# Nanobody substitutions against a ParE-like toxin domain

The target is a ParE-like toxin domain-containing protein: MIKVQLSNDNVLRVHYKAPQRIITKAVQLANEFINGSLLPRKLSNGKLRVIDVDTNNRIVIESTGKINLYEHQQYNKKIKLISR

The starting nanobody is: QVQLVESGGGLVQAGGSLRLSCAASGFTVDTSNVGWYRQAPGKQRELVAAILSNGILLYADFVKGRFTISRGNAKNTVYLQMNSLSVEDTAVYYCATFTYKGVLASDVDYWGQGTQVTVSS

Computed backbone of the complex, before any changes:
């Protein structure tokens, strides 16, 4: 896992070997969320918020405020566990 | 010609600090991806920290807030401030430049010579 610095002492947690272009886009989107200019979508149970980076890459925001970048297979496993 | 010259390594007691420097020539550090990697005996070279051309900072999970990467644009130099060092931090530390494939050692374009960091208990 790699930790990427965000605005206002926040951290993006990267859980796979993400290409630099994906890290760059994820940082941009996460900072827009932090500054309030981007609203994430909520999962049906309300426990998680999600920002789509692209088809294969997702930002998942936990109820604790932790901000995570997942590849689509990791994302699918994560949301399956939570959606129960 | 791209060159990277590391300095600032040495012997330090556990809990101590070191500041590594990477003097670059043949490119500018403020428009390039520059990273610090390390290799302990019998282990693979691994990312420690990186500063990307767009200013994004990356840290390996094992850093746990102890290390800080920065750059001094006037001196064309990248720094690694290492605090709260432990024996597990003993390694050769390499400065490197890399491209858009990821941050693995296999993605590095150019390596420095390395500087030894030894942490005694």
């Amino acid at each position: 896992m790699i930790k990427v610095q965000l605005s206002n002492d926040n951290v993006l947690r990267v859980h796979y070997k993400a290409p630099q272009r994906i890290i760059t886009k994820a940082v941009q989107l996460a900072n827009e969320f932090i500054n309030g200019s981007l609203l994430p979508r909520k999962l049906s149970n309300g426990k998680l918020r999600v920002i789509d980076v692209d088809t294969n890459n997702r930002i998942v925001i936990e109820s604790t405020g932790k901000i995570n970048l997942y590849e689509h297979q990791q994302y699918n496993k994560k949301i399956k566990l939570i959606s129960r | 010609q791209v060159q990277l010259v590391e300095s600032g390594g040495g012997l330090v007691q556990a809990g101590g600090s070191l500041r590594l420097s990477c003097a670059a020539s043949g490119f500018t550090v403020d428009t390039s991806n520059v990273g610090w990697y390390r290799q302990a005996p019998g282990k693979q070279r691994e990312l420690v920290a990186a500063i990307l051309s767009n200013g994004i900072l990356l840290y390996a999970d094992f850093v746990k807030g102890r290390f800080t990467i920065s750059r001094g644009n006037a001196k064309n130099t990248v720094y690694l401030q290492m605090n709260s060092l432990s024996v597990e931090d003993t390694a050769v530390y390499y400065c490197a430049t890399f491209t858009y494939k990821g941050v693995l050692a296999s993605d590095v374009d150019y390596w420095g010579q390395g500087t030894q960091v030894t942490v005694s208990s």

The site spans a target strand (I2 to Q5), a helix (Q20, I23, T24, V27) and loop residues M1 and K17 to P19. The nanobody's CDR2 pairs with the strand and rests against the helix, while CDR1 and CDR3 reach target Q20.

Numbering is sequential along each chain, and residues below belong to the nanobody unless marked as the target's. Every structure and binding effect here comes from prediction rather than measurement. Each mutant is built from and compared with the incumbent, the best design so far.

## 1. F98L

F98 in CDR3 has no steady target contact. Does F98L reduce binding?

No, predicted binding rises greatly, and this mutant becomes the incumbent. L98 only grazes target Q20, but the backbones of T99 and K101 gain hydrogen bonds to that residue, and L47 now packs against target I2. The smaller side chain may let CDR3 settle against the helix.

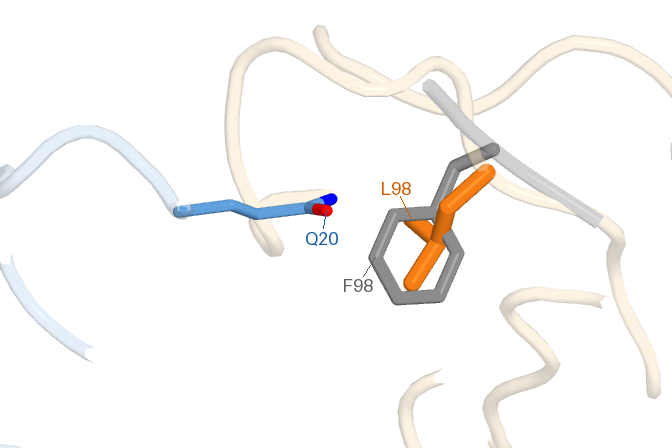
F98L beside target Q20, with the old side chain gray, the new one orange and the target blue. Each close-up shows one of several predicted models, with close polar atoms joined by dashes; only those that persist from model to model count as bonds in the text.

## 2. Y100F

Y100 in CDR3 brushes target Q20. Does Y100F outperform the incumbent?

No, they are predicted to bind alike, so the incumbent stays. F100 keeps the light contact, suggesting that the hydroxyl contributes little.

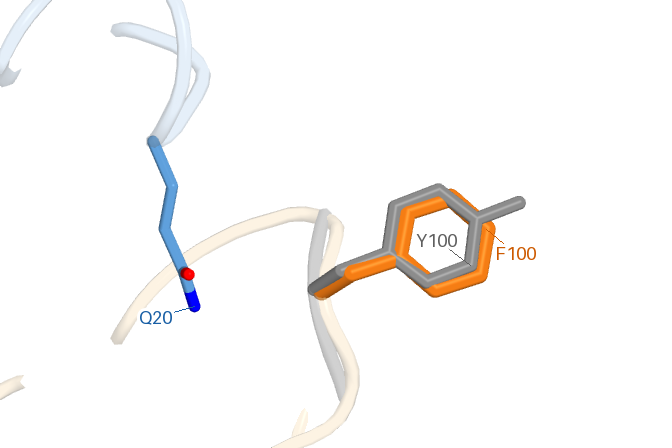
Y100F beside target Q20.

## 3. N54R

N54 in CDR2 hydrogen-bonds to target T24. Is it true that N54R and the incumbent bind about equally?

True, in the prediction, and N54 stays. Arginine loses the hydrogen bond and only skims target T24, so that bond appears dispensable.

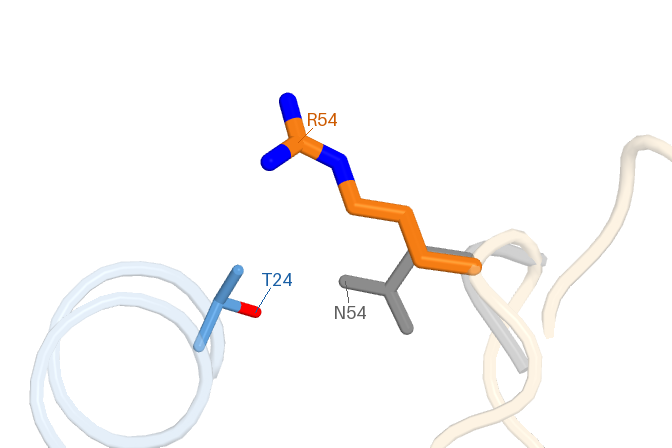
N54R beside target T24.

## 4. L58Q and Y100F

L58 in CDR2 packs against target I2 and V4, while Y100 brushes target Q20. How do L58Q and Y100F affect the bound state?

It is predicted to be strongly destabilised, and no reliable pose emerges. Since Y100F alone is neutral, the likely cause is L58Q, which puts a polar amide against two hydrophobic side chains.

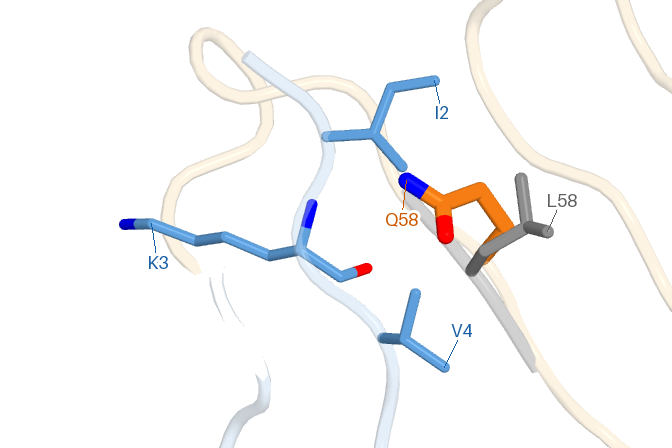
L58Q overlaid on the incumbent's pose, with target I2, K3 and V4.

## 5. K101F

K101 in CDR3 shares a backbone hydrogen bond with target Q20. Does K101F reduce binding?

Yes, predicted binding drops sharply. F101 keeps that bond, so the contacts do not explain the loss. An aromatic group here may favor a different loop conformation.

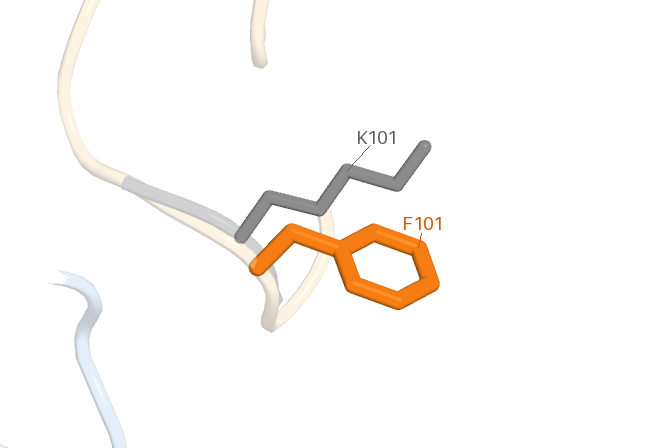
K101F, with no target residue near enough to draw.

## 6. V103F and D107R

In CDR3, V103 rests against target Q20, and D107 has no lasting target contact. Does the mutant with V103F and D107R outperform the incumbent?

No, it is predicted to bind far worse and cannot be placed confidently. Crowding by the ring or the charge reversal could be responsible.

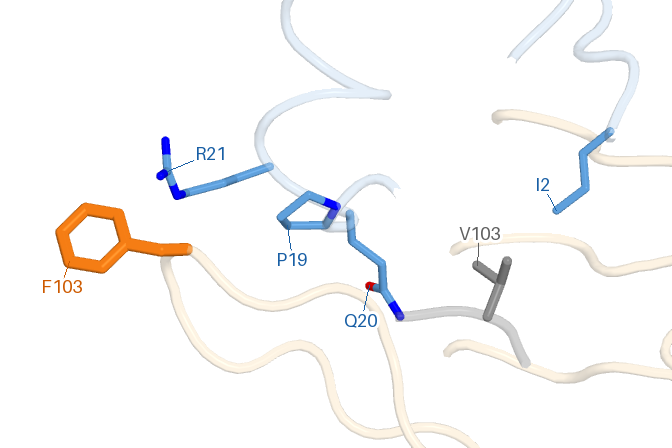
V103F overlaid on the incumbent's pose, with target I2 and P19 to R21.

## 7. L58V and K101I

L58 lies against target I2 and V4, and K101 bonds backbone to backbone with target Q20. Is it true that L58V with K101I leaves binding about equal?

False; modelled binding is weaker. V58 keeps both partners, but I101 trades the backbone bond for packing against target I2 and I23. L47 leaves target I2, and backbone bonds from D61 to target M1 and T99 to target Q20 disappear. Isoleucine may pull CDR3 out of position, although neither substitution is isolated.

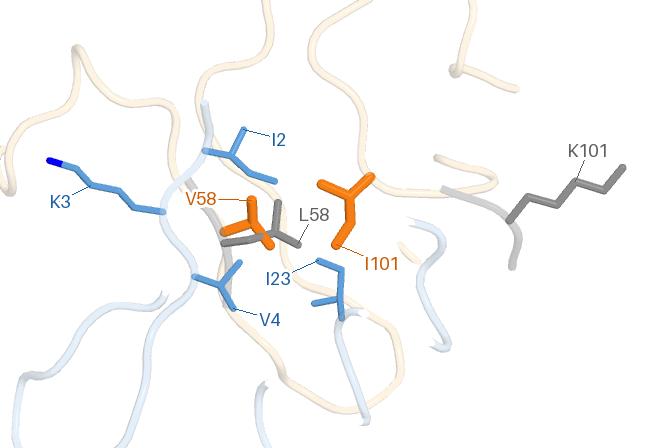
L58V and K101I with target I2, K3, V4 and I23.

## 8. Y59V

Y59 in CDR2 pairs its backbone with that of target K3. What does Y59V do to the bound state?

It destabilises the modelled complex. The backbone hydrogen bond survives, leaving no explanation in the contacts. Perhaps the ring supports the nanobody's own structure.

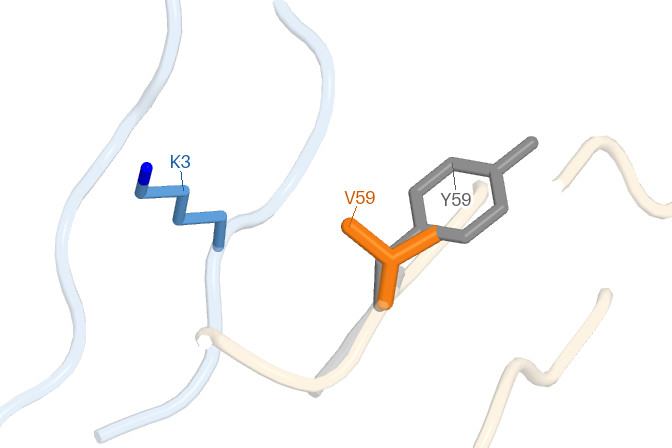
Y59V beside target K3.

## 9. L98Y and K101M

L98 grazes target Q20, and K101 bonds to its backbone. Do L98Y and K101M reduce binding?

Yes, predicted binding falls steeply, with no dependable pose. Either could contribute: tyrosine restores aromatic bulk at 98, and methionine is another hydrophobic replacement at 101.

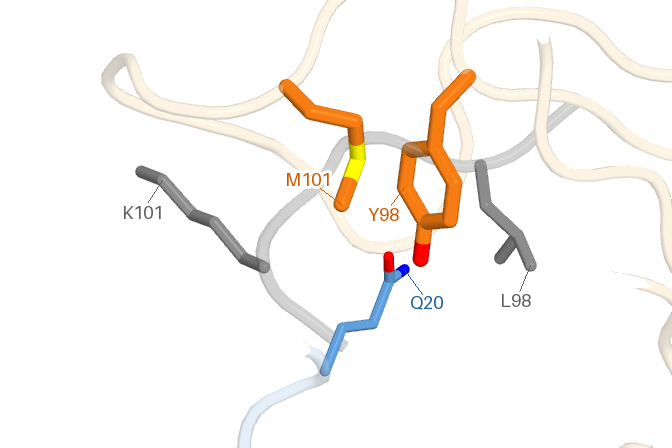
L98Y and K101M overlaid on the incumbent's pose, with target Q20.

## 10. K101E

K101 holds target Q20 through its main chain. Does K101E outperform the incumbent?

No, their computed binding is similar, and K101 stays. E101 preserves the backbone bond. Since either charge is tolerated, polarity seems to matter more than sign here.

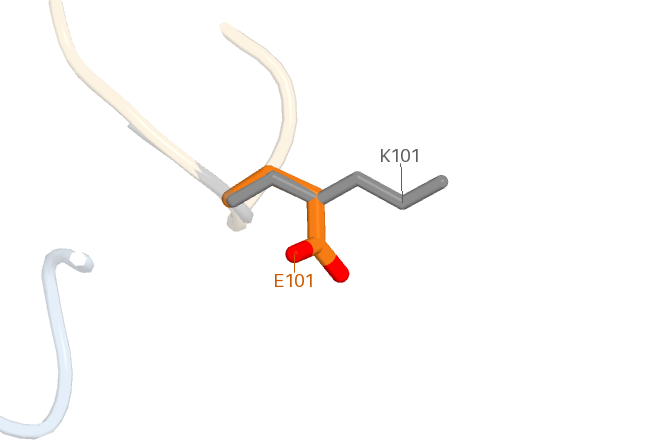
K101E, with no target residue near enough to draw.

## 11. N54Y and I56F

In CDR2, N54 hydrogen-bonds to target T24, and I56 packs against target T24 and V27. Is it true that N54Y with I56F leaves binding about equal?

False; predicted binding is much worse, and the pose is uncertain. Two rings may be too bulky against the helix, but their effects cannot be separated.

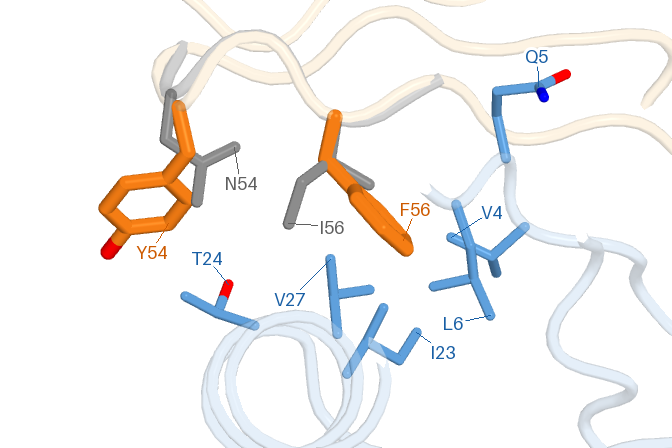
N54Y and I56F overlaid on the incumbent's pose, with target residues including T24 and V27.

## 12. L104D

L104 in CDR3 leans on target K17. How does L104D affect the bound state?

It is predicted to be stabilised, and this mutant becomes the incumbent. D104 keeps the packing and adds a salt bridge to target K17. Pairing the lysine with an opposite charge probably explains the gain.

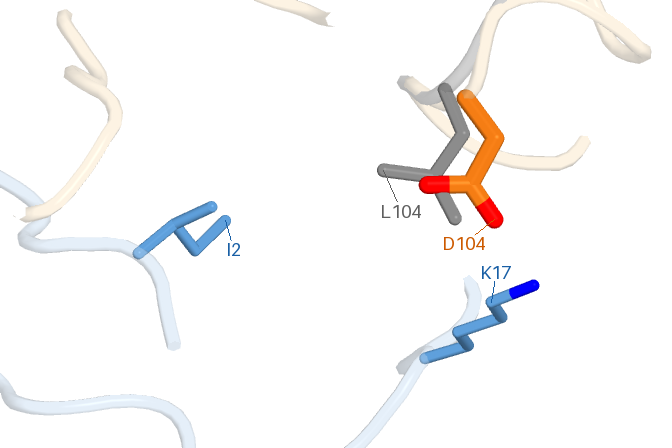
L104D with target I2 and K17.

## 13. L58N

L58 covers target I2 and V4. Does L58N reduce binding?

Yes, the predicted loss is large, with no trustworthy pose. Asparagine is close to leucine in size, so, as with glutamine, polarity on this hydrophobic patch is the likely problem.

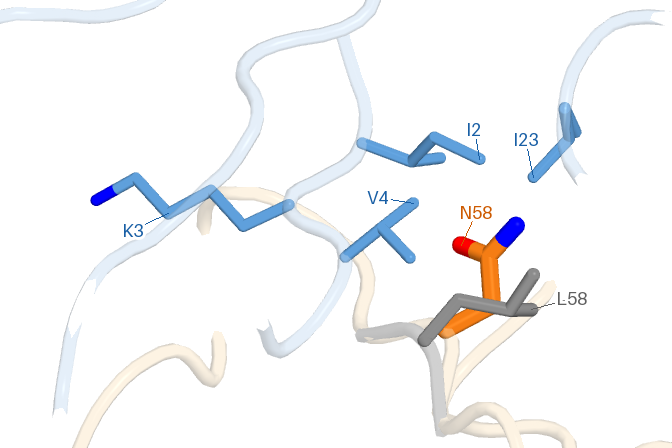
L58N overlaid on the incumbent's pose, with target I2, K3, V4 and I23.

## 14. I56Y

I56 sits against target T24 and V27. Does I56Y outperform the incumbent?

No, it is expected to bind far worse, and its placement is unresolved. The space against the helix probably suits a compact aliphatic group better than a ring, consistent with the mutant containing I56F.

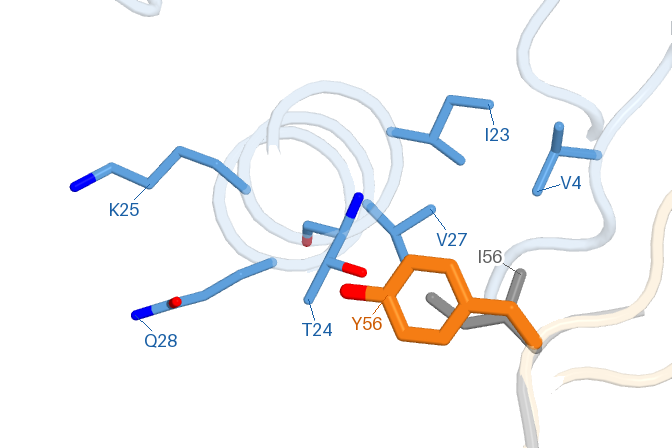
I56Y overlaid on the incumbent's pose, with target residues including I23, T24 and V27.

## 15. V103Y

In this incumbent, V103 lightly contacts target I2 and Q20. Is it true that V103Y binds about equally well?

False; it is predicted to bind worse. Y103 packs against target I2 and I23, but backbone bonds from D61 to target M1 and K101 to target Q20 are lost. Making room for the ring may shift the interface.

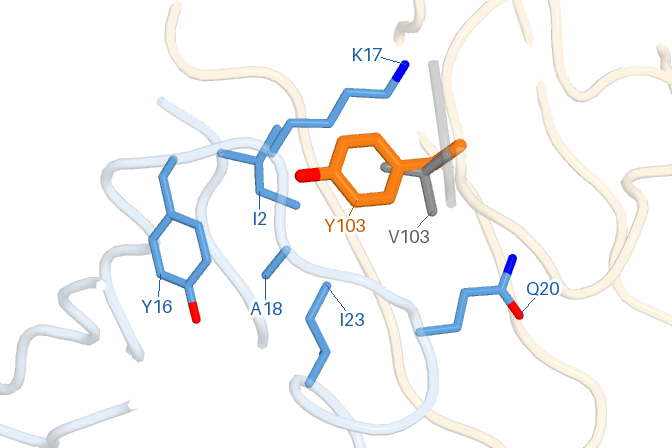
V103Y with target residues including I2, Q20 and I23.

## 16. L58V and Y100E

L58 packs against target I2 and V4, and Y100 brushes target Q20. What do L58V and Y100E do to the bound state?

They stabilise it in the prediction, and this mutant becomes the incumbent. Both new residues keep the old contacts, while D104 loses its salt bridge to target K17. The contacts therefore do not explain the gain, and neither substitution can take sole credit.

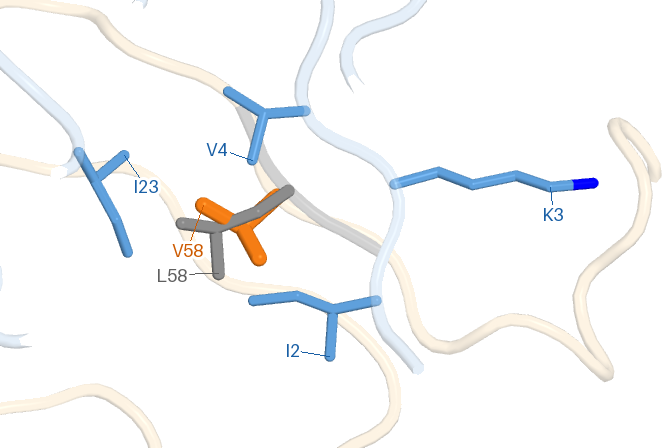
L58V with target I2, K3, V4 and I23.

## 17. V58W

V58 rests on target I2 and V4. Does V58W reduce binding?

Yes, computed binding is far weaker, and no convincing pose is found. Tryptophan is hydrophobic but probably too large for a space that accepts leucine or valine.

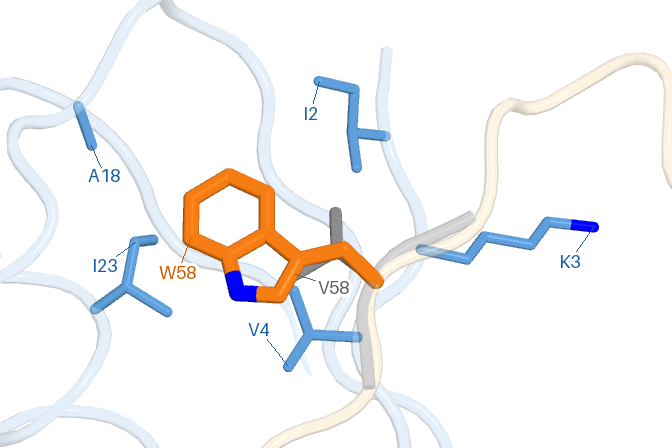
V58W with target residues including I2, V4 and I23.

## 18. L98A and E100K

L98 and E100 both graze target Q20. Does the mutant with L98A and E100K outperform the incumbent?

No, its predicted binding is weaker. K100 still grazes target Q20, but A98 loses contact, and the backbones of T99 and G102 lose their hydrogen bonds to that glutamine. Alanine may be too small to support the loop, though the charge reversal could also contribute.

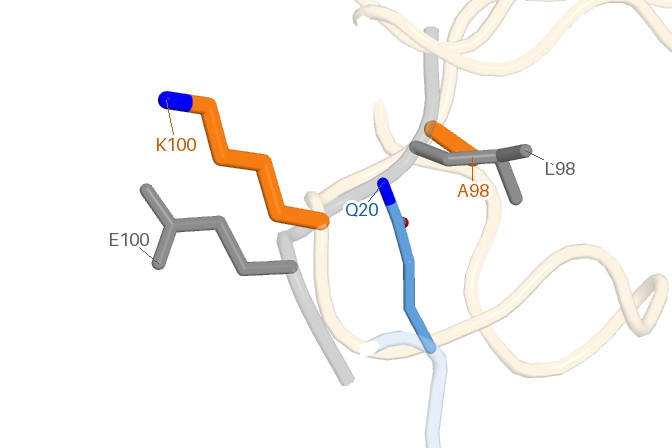
L98A and E100K beside target Q20.

## 19. T99N and K101E

T99 and K101 in CDR3 both hydrogen-bond to target Q20 through their backbones. Is it true that T99N with K101E leaves binding about equal?

True, as modelled, so the incumbent stays. Both bonds persist, as main-chain bonds can when side chains change. D104 regains its salt bridge to target K17 and S106 adds a hydrogen bond to that lysine, without a clear net benefit.

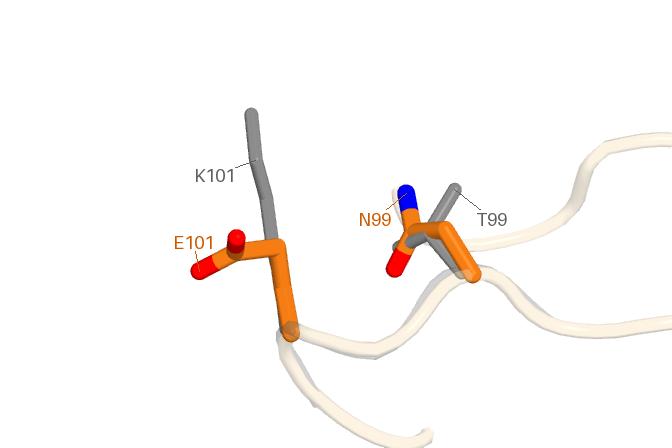
T99N and K101E, with no target residue near enough to draw.

## What this target wants from a binder

The best design is mutant 16, carrying L58V, F98L, Y100E and L104D: QVQLVESGGGLVQAGGSLRLSCAASGFTVDTSNVGWYRQAPGKQRELVAAILSNGILVYADFVKGRFTISRGNAKNTVYLQMNSLSVEDTAVYYCATLTEKGVDASDVDYWGQGTQVTVSS

It is predicted to bind far better than the start, with a confidently modelled interface.

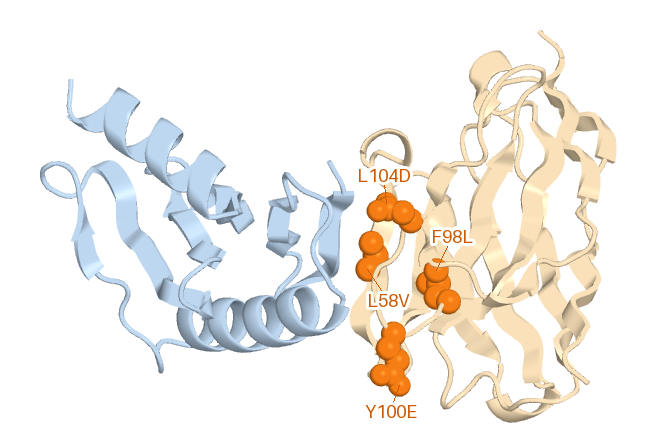
The final complex, with the target pale blue, the nanobody pale orange and side chains that differ from the start as orange spheres.

The predictions favor an interface built on backbone hydrogen bonds. L57, Y59 and framework D61 pair with target Q5, K3 and M1, while T99, K101 and G102 hold target Q20. Side chains reinforce this: N33 and L52 also meet target Q20, and D61 forms a salt bridge with target K3.

They favor compact aliphatic side chains at 56, against target T24 and V27, and at 58, against target I2 and V4. They also prefer tyrosine over valine at 59, leucine at 98, either lysine or glutamate at 101, and valine at 103. Aspartate at 104 suits target K17, although its salt bridge comes and goes. Glutamate at 100 is supported only together with V58.

The predictions argue against polar amides or tryptophan at 58, aromatic rings at 56, 98 and 103, and hydrophobic residues at 101. Where new packing comes at the expense of backbone hydrogen bonds, predicted binding falls.